Researcher: Which surface of protein gp9 from Lysinibacillus does this nanobody cover?

The target sequence is MVKPIPLHLLIHTVVYHEYDPNSPFQDFYKAPVSIEFVRMEPSNKLITNSNGESVTSKATLFVDATFSNPIPSFIEKSKIVFEGKEYYVHVIDTLYTMINTPHHWELIL

The starting binder is QVQLVESGGRLVQTGGSLRLSCAASGDTSSIELVGWFRQAPGKEREFVAAIRWNGDKTYYADSVAGRFTISRDNAKNTVALQMNSLKPEDTAIYYCAAYERVGPSGLLIYWGQGTQVTVSS

Computed backbone of the complex, before any changes:
Amino acid sequence: MVKPIPLHLLIHTVVYHEYDPNSPFQDFYKAPVSIEFVRMEPSNKLITNSNGESVTSKATLFVDATFSNPIPSFIEKSKIVFEGKEYYVHVIDTLYTMINTPHHWELIL
Amino acid sequence: QVQLVESGGRLVQTGGSLRLSCAASGDTSSIELVGWFRQAPGKEREFVAAIRWNGDKTYYADSVAGRFTISRDNAKNTVALQMNSLKPEDTAIYYCAAYERVGPSGLLIYWGQGTQVTVSS
């Protein structure tokens, strides 16, 4: 059972830079997008990514399907900037409603 | 700073209606969202309804959808909650909250002092 983050906790704004594997300059990202009404939580937990590899997260970004805006299609290796610090997306967990629509995302950074 | 003052809370009968008002004062130029939360004795504060600063997007908890309507008065820096078909379960202290942009990475929530709504059988 997945419960959404309460709205009064969705007080953060992050800048999302989508990873661009086709960039002629390998370190380039697509144009940044500011995502409002999200929650950044510090983390220091060992997480298993989608490939079965162990990753130590630095933070988890919670994005809510109802309140967060805008909501891009999240891609692993993308960059999140929050409070002047850069984070990189290791794992994207999509948590679904009972009718199999996204309820929120947890991005392990 | 933003200050919020709620009004309109009172005792009403089951099935009745009540209109709450939240007046915002101070510098409201950076407000992005205003909402209503409520807290009944022994329960956590819960979301009720919210409206975006521009007034074109509203949000409702499932427990109040279809019965409550949130609106903003463009001229008066107020947000209202029209509550119809009230039930004893709606008894709570109702709090206005404003989400203010305070930097590129964050919002600050200003809370009002609350107004008591009591719905009797």

Modeller: It covers a hydrophobic patch formed by target L7, I11, F37 and F67, bordered by H8, T13, T66, F82 and the acidic E36 and E83. The binder's CDR3 pairs backbone to backbone with target I11 and T13, with CDR1, CDR2 and the framework adding side-chain contacts. Numbering is sequential along each chain and follows no antibody scheme. All structures and binding effects here are computed, not measured.

Researcher: Does the binder mutation Y59N favour or disfavour binding?

Modeller: It is predicted to disfavour binding strongly. In CDR2, Y59 rests against target T66 and F67, and asparagine offers much less nonpolar surface. The mutant cannot be placed reliably, so I can only infer that the starting interface depends on that packing.

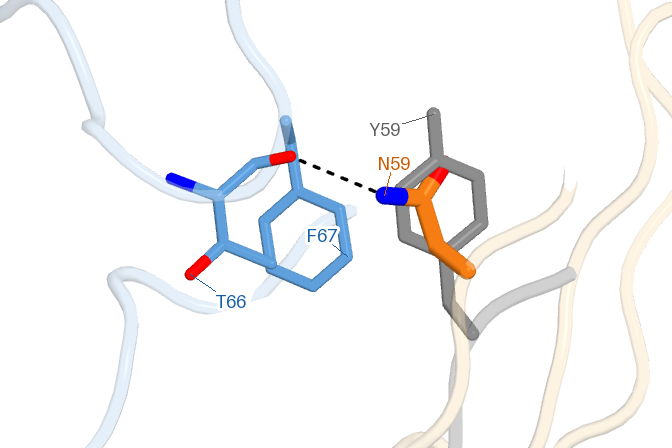
Y59N beside target T66 and F67, with the old side chain gray, the new one orange and target residues blue. Each close-up shows one of several predicted models, with close polar atoms joined by dashes; the description keeps to bonds found in a majority of the models.

Researcher: Sort Y99M+L107W into stronger binder, weaker binder or no change.

Modeller: A much weaker binder, by prediction. In CDR3, Y99 hydrogen-bonds to the backbone of target L7 and H8, while L107 fits against target I11 and F37. Tryptophan may be too bulky there, but no dependable arrangement emerges, and either mutation could be responsible.

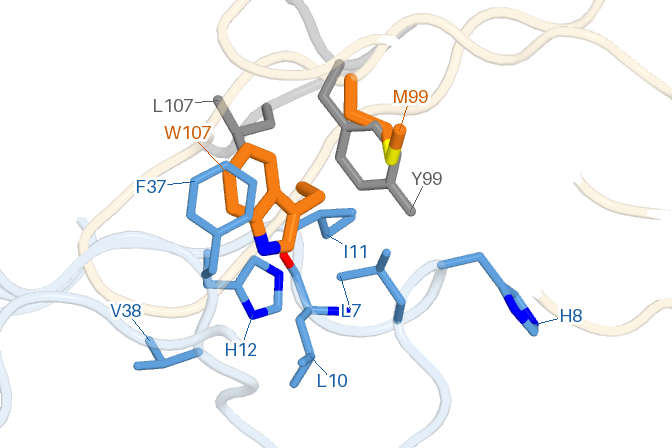
Y99M+L107W overlaid on the earlier pose, near target L7, H8, I11 and F37.

Researcher: Would you expect E100A to destabilise the complex?

Modeller: No, the complex is likely stabilised, and this becomes the best design so far. Neither side chain at this CDR3 position keeps contact with the target, but binder R52 gains packing against target N69, as does binder Y99 against target H8. Removing the charge may help the loop settle.

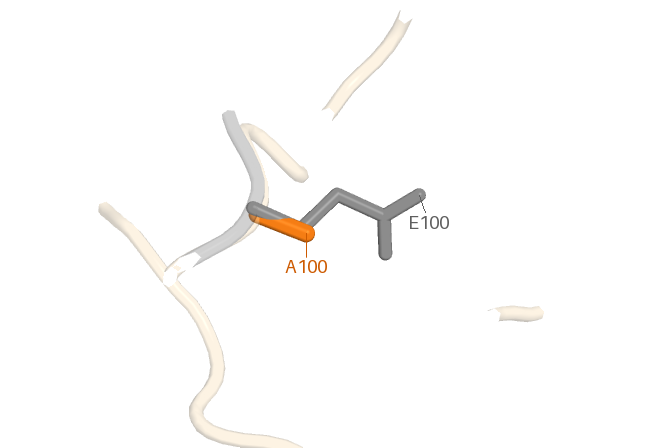
E100A, with no target residue near enough to draw.

Researcher: With E100A carried forward, does Y59L favour binding?

Modeller: It disfavours predicted binding. Leucine still reaches target T66 and F67, but binder Y99 loses its packing against target L7 and H8 and its hydrogen bond to H8. It meets target F37 and F67 instead, and binder L33 also reaches F67. That rearrangement seems a poor exchange.

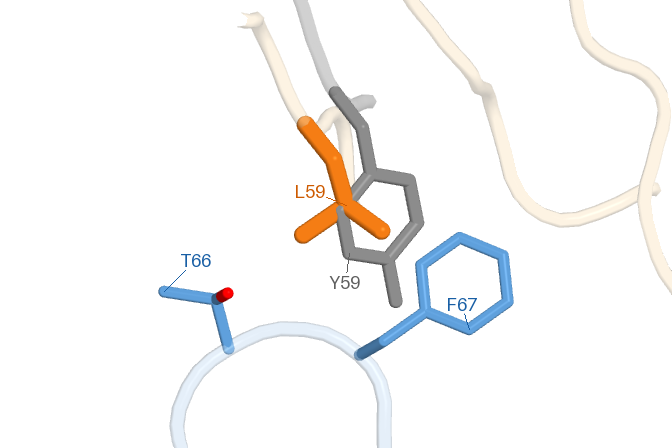
Y59L beside target T66 and F67.

Researcher: Is R52G+Y99F stronger, weaker or unchanged?

Modeller: Far weaker in the prediction, with no trustworthy placement. Glycine removes the CDR2 side chain lying against target N69, and phenylalanine lacks the hydroxyl for bonding to the backbone of target L7 and H8. This mutant cannot separate their effects.

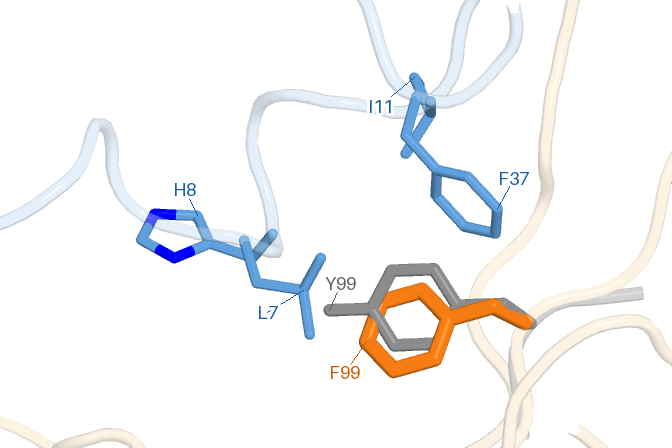
Y99F overlaid on the earlier pose, near target L7, H8, I11 and F37.

Researcher: Would R52N+Y59S+P104L+L107M destabilise the complex?

Modeller: Yes, it is likely destabilised severely, and the new contacts are uncertain. The CDR2 mutations shorten side chains that meet target N69, T66 and F67. CDR3 loses a rigid proline and the leucine against target I11 and F37. Several supports may weaken together.

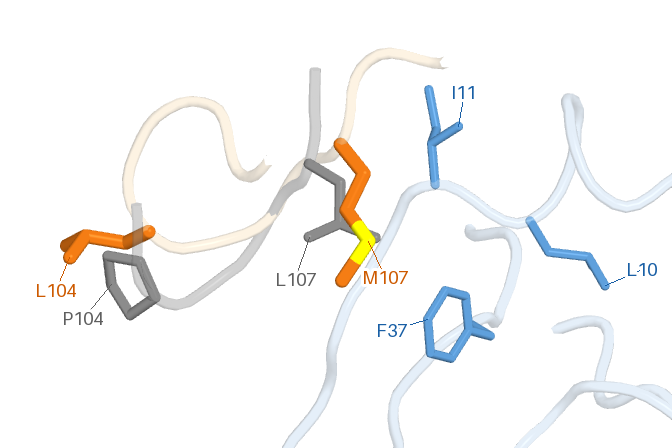
P104L and L107M with target L10, I11 and F37.

Researcher: Comment on whether Y99F+G103S favours binding.

Modeller: It is predicted to favour binding, giving a new best design so far. Binder F99 gives up the hydrogen bonds but keeps packing against target L7, H8 and I11 and adds F37, suggesting that a nonpolar ring suits this spot. CDR3 position 103 has no lasting contact either way. The gain comes despite binder R52 leaving target N69 and binder S105 losing its bond to the backbone of target E83. Neither mutation is isolated, though R52G now looks the likelier problem in R52G+Y99F.

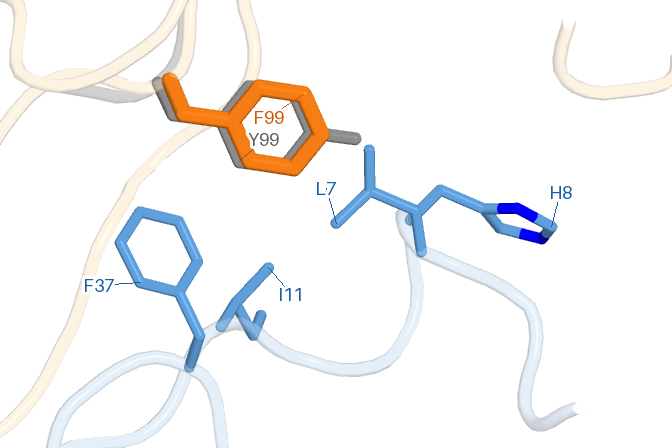
Y99F among target L7, H8, I11 and F37.

Researcher: Keeping that pair, where does L107I fall: stronger, weaker or no change?

Modeller: Weaker, as modelled. Isoleucine keeps the backbone bond to target I11 and the packing against I11 and F37, but binder F99 loses touch with I11. Branching closer to the backbone may disturb how these hydrophobic side chains fit together.

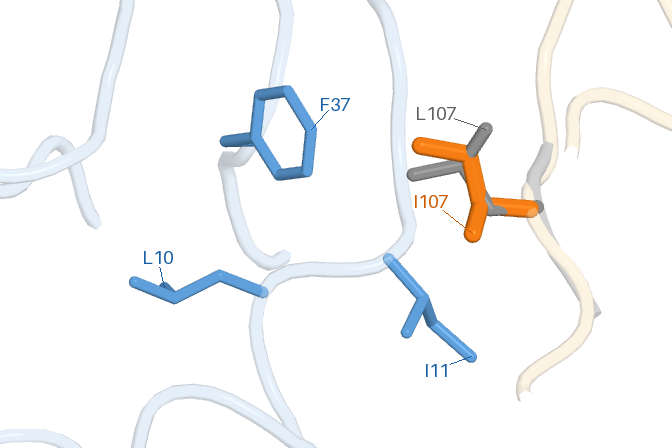
L107I beside target L10, I11 and F37.

Researcher: Do you expect E32Y+Y59H+S105D+L107D to destabilise the complex?

Modeller: Yes, I expect a large loss of stability, and no reliable pose emerges. E32Y removes a CDR1 charge near target E36, and Y59H changes the ring against target T66 and F67. The aspartates put charges where CDR3 meets target F82, I11 and F37. Burying those charges is plausibly costly, though no single mutation can be blamed.

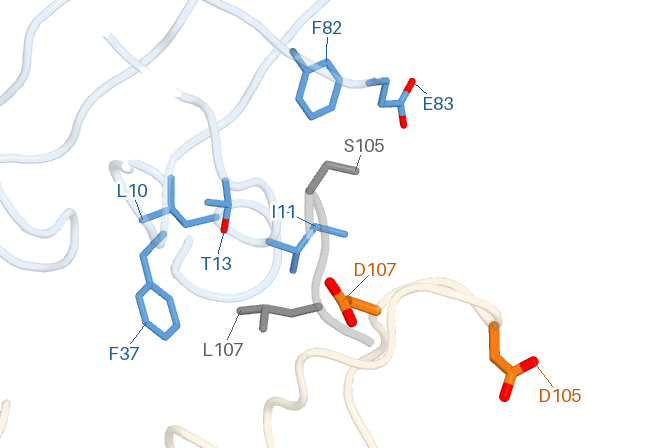
S105D and L107D overlaid on the earlier pose, near target I11, T13, F37, F82 and E83.

Researcher: Does E32R+G55S+K57N+G106L favour or disfavour binding?

Modeller: It favours binding in the prediction, and all four join the best design so far. Binder E32 sits near the like-charged target E36, whereas arginine forms a salt bridge with it and lies against target F37. In CDR3, leucine packs against target I11, which glycine only grazes. CDR2 positions 55 and 57 make no persistent contact before or after, and binder R52 loses packing against target F37. Charge matching and added hydrophobic contact are plausible causes, but their shares are unknown.

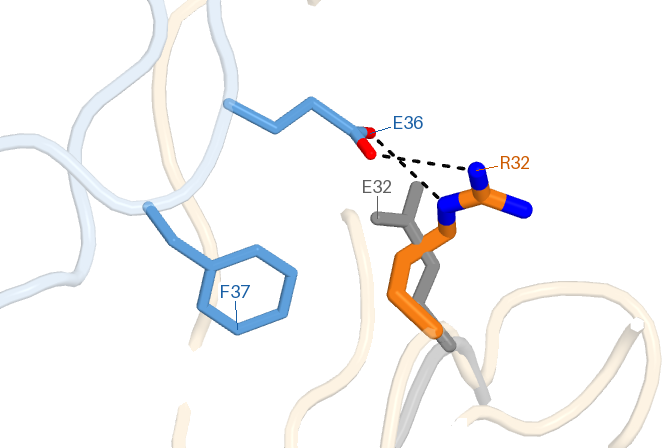
E32R beside target E36 and F37.

Researcher: On that background, sort P104K+S105R+L106W+L107M as stronger, weaker or unchanged.

Modeller: A much weaker predicted binder, which the contacts do not explain. Binder R105 adds a salt bridge to target E83, and binder W106 adds a hydrogen bond to it and packing against target H12. Binder K104 and M107 keep their predecessors' contacts. Extra contacts alone do not make a better design.

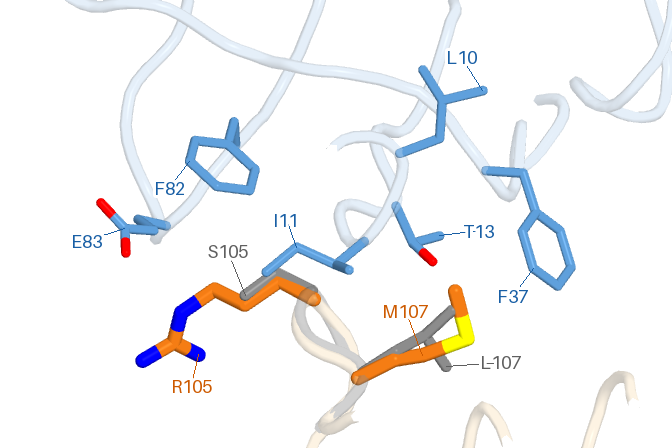
S105R and L107M with target I11, T13, F37, F82 and E83.

Researcher: Would R52Y+F99H make the complex less stable?

Modeller: Yes, it is predicted to be far less stable. Binder Y52 keeps arginine's hydrogen bond to the backbone of target F67 and adds packing against F37 and N69, while binder Y59 gains a bond to the backbone of target T66. Binder H99 bonds to the backbone of target L7 but loses H8. A smaller, more polar ring may suit this patch poorly, although R52Y could also be responsible.

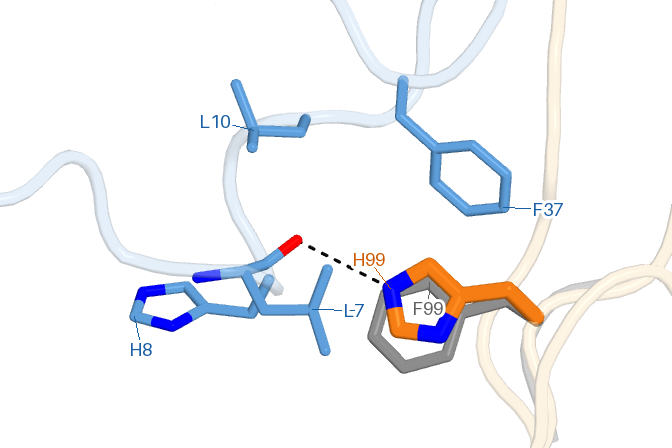
F99H among target L7, H8, L10 and F37.

Researcher: Is R101N+P104V+L106F+L107N favourable or unfavourable for binding?

Modeller: Unfavourable, by prediction. Replacing binder R101 removes a salt bridge to target E36 and a hydrogen bond to T13. Binder N107 keeps its backbone bond but stops packing against target I11 and F37. Binder position 106 shifts from target I11 to H12, and valine, like proline, only brushes target T13. Renewed contacts from binder R52 to target N69 and binder S105 to target E83 apparently fail to compensate.

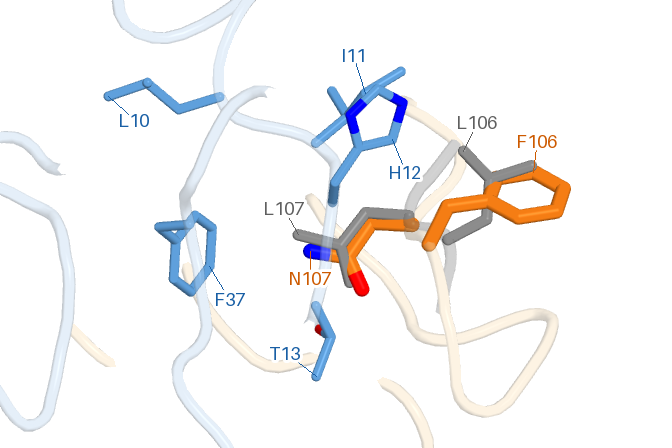
L106F and L107N with target I11, H12, T13 and F37.

Researcher: Which bin takes S105A+L106V: stronger, weaker or no change?

Modeller: No appreciable predicted change, so the pair is not kept. Alanine preserves the backbone bond to target T13 and the packing against F82, suggesting that the serine hydroxyl is dispensable. Valine only skims target I11, H12 and E83, so leucine's fuller contact with I11 seems inessential too.

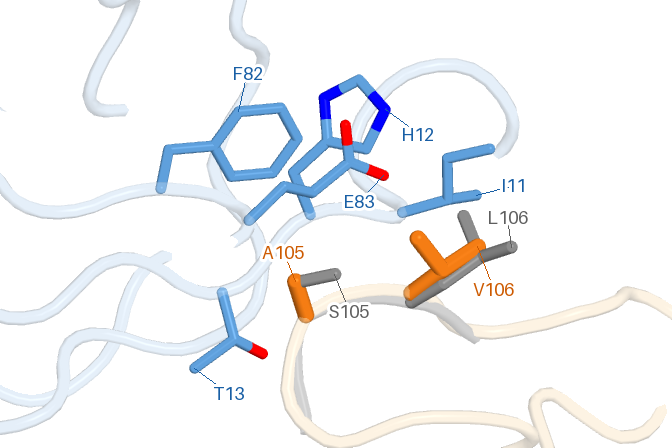
S105A+L106V with target I11, H12, T13, F82 and E83.

Researcher: Would you expect P104D to destabilise the complex?

Modeller: No, predicted stability stays about the same, and proline remains. Both residues make only glancing contact with target T13, so the new charge probably stays exposed to water.

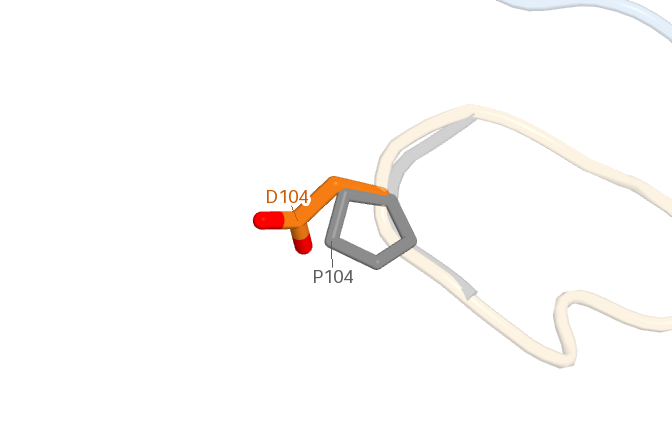
P104D, with no target residue near enough to draw.

Researcher: Does Y59I+S105T favour or disfavour binding?

Modeller: It is predicted to do neither, and is not carried forward. Isoleucine keeps target F67 but loses T66. Threonine retains serine's contacts and adds packing against target E83, while the binder's framework F37 gains contact with target L7. These small changes may balance out.

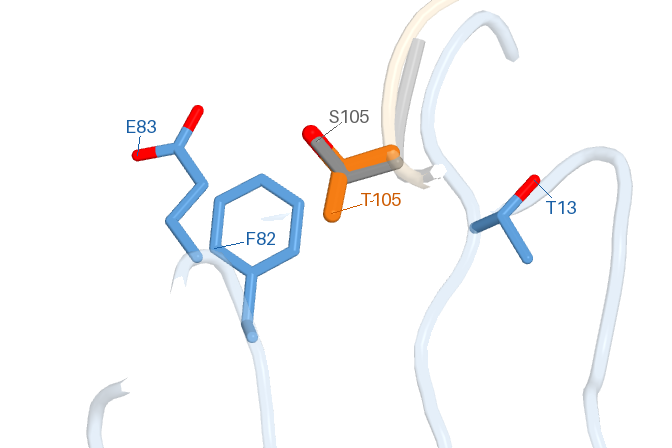
S105T beside target T13, F82 and E83.

Researcher: On the best design so far, is Y59N stronger, weaker or no change?

Modeller: Essentially no change in predicted binding, so tyrosine stays. Asparagine maintains the packing against target T66 and F67. The same mutation is very damaging in the starting design, which suggests that improvements elsewhere make the interface less dependent on this ring.

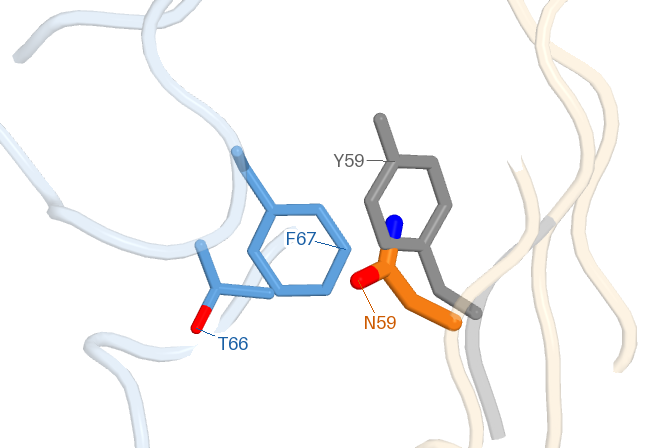
Y59N beside target T66 and F67.

Researcher: Which design is best overall?

Modeller: The one carrying E32R+G55S+K57N+Y99F+E100A+G103S+G106L. It is predicted to bind far better than the start, with a confidently modelled interface.

Its sequence is QVQLVESGGRLVQTGGSLRLSCAASGDTSSIRLVGWFRQAPGKEREFVAAIRWNSDNTYYADSVAGRFTISRDNAKNTVALQMNSLKPEDTAIYYCAAFARVSPSLLLIYWGQGTQVTVSS

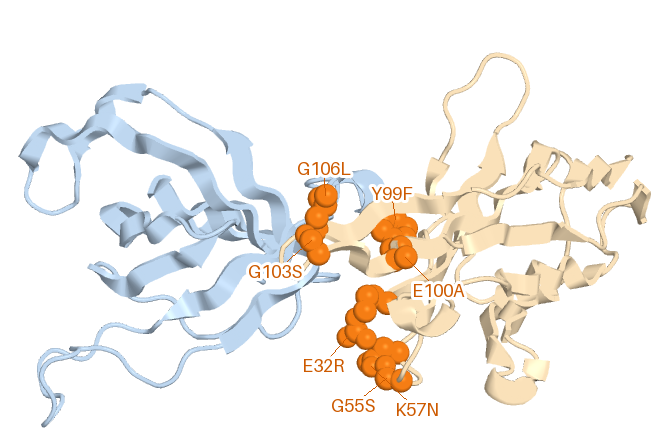
The final complex, with the target pale blue, the binder pale orange and side chains that differ from the start as orange spheres.

Researcher: What does this target want from a binder?

Modeller: The predictions favour a well-fitted hydrophobic centre, with binder F99 against target L7, H8 and F37, and binder L107 against target I11 and F37. Binder L33, F47, L106 and I109 extend that packing, while binder positions 105 and 107 pair with the backbone of target T13 and I11. At the edge, they favour arginines at binder positions 32 and 101 facing target E36, and binder R52 bonding to the backbone of target F67.

There is room for variation at binder positions 104 to 106, and at 59 once the rest is improved. The predictions argue against replacing binder L107, where even isoleucine is worse. Mutants that replace binder R52 or R101, put methionine or histidine at 99, or load 104 to 106 with bulky side chains also fare worse, though those warnings all come from combined mutations.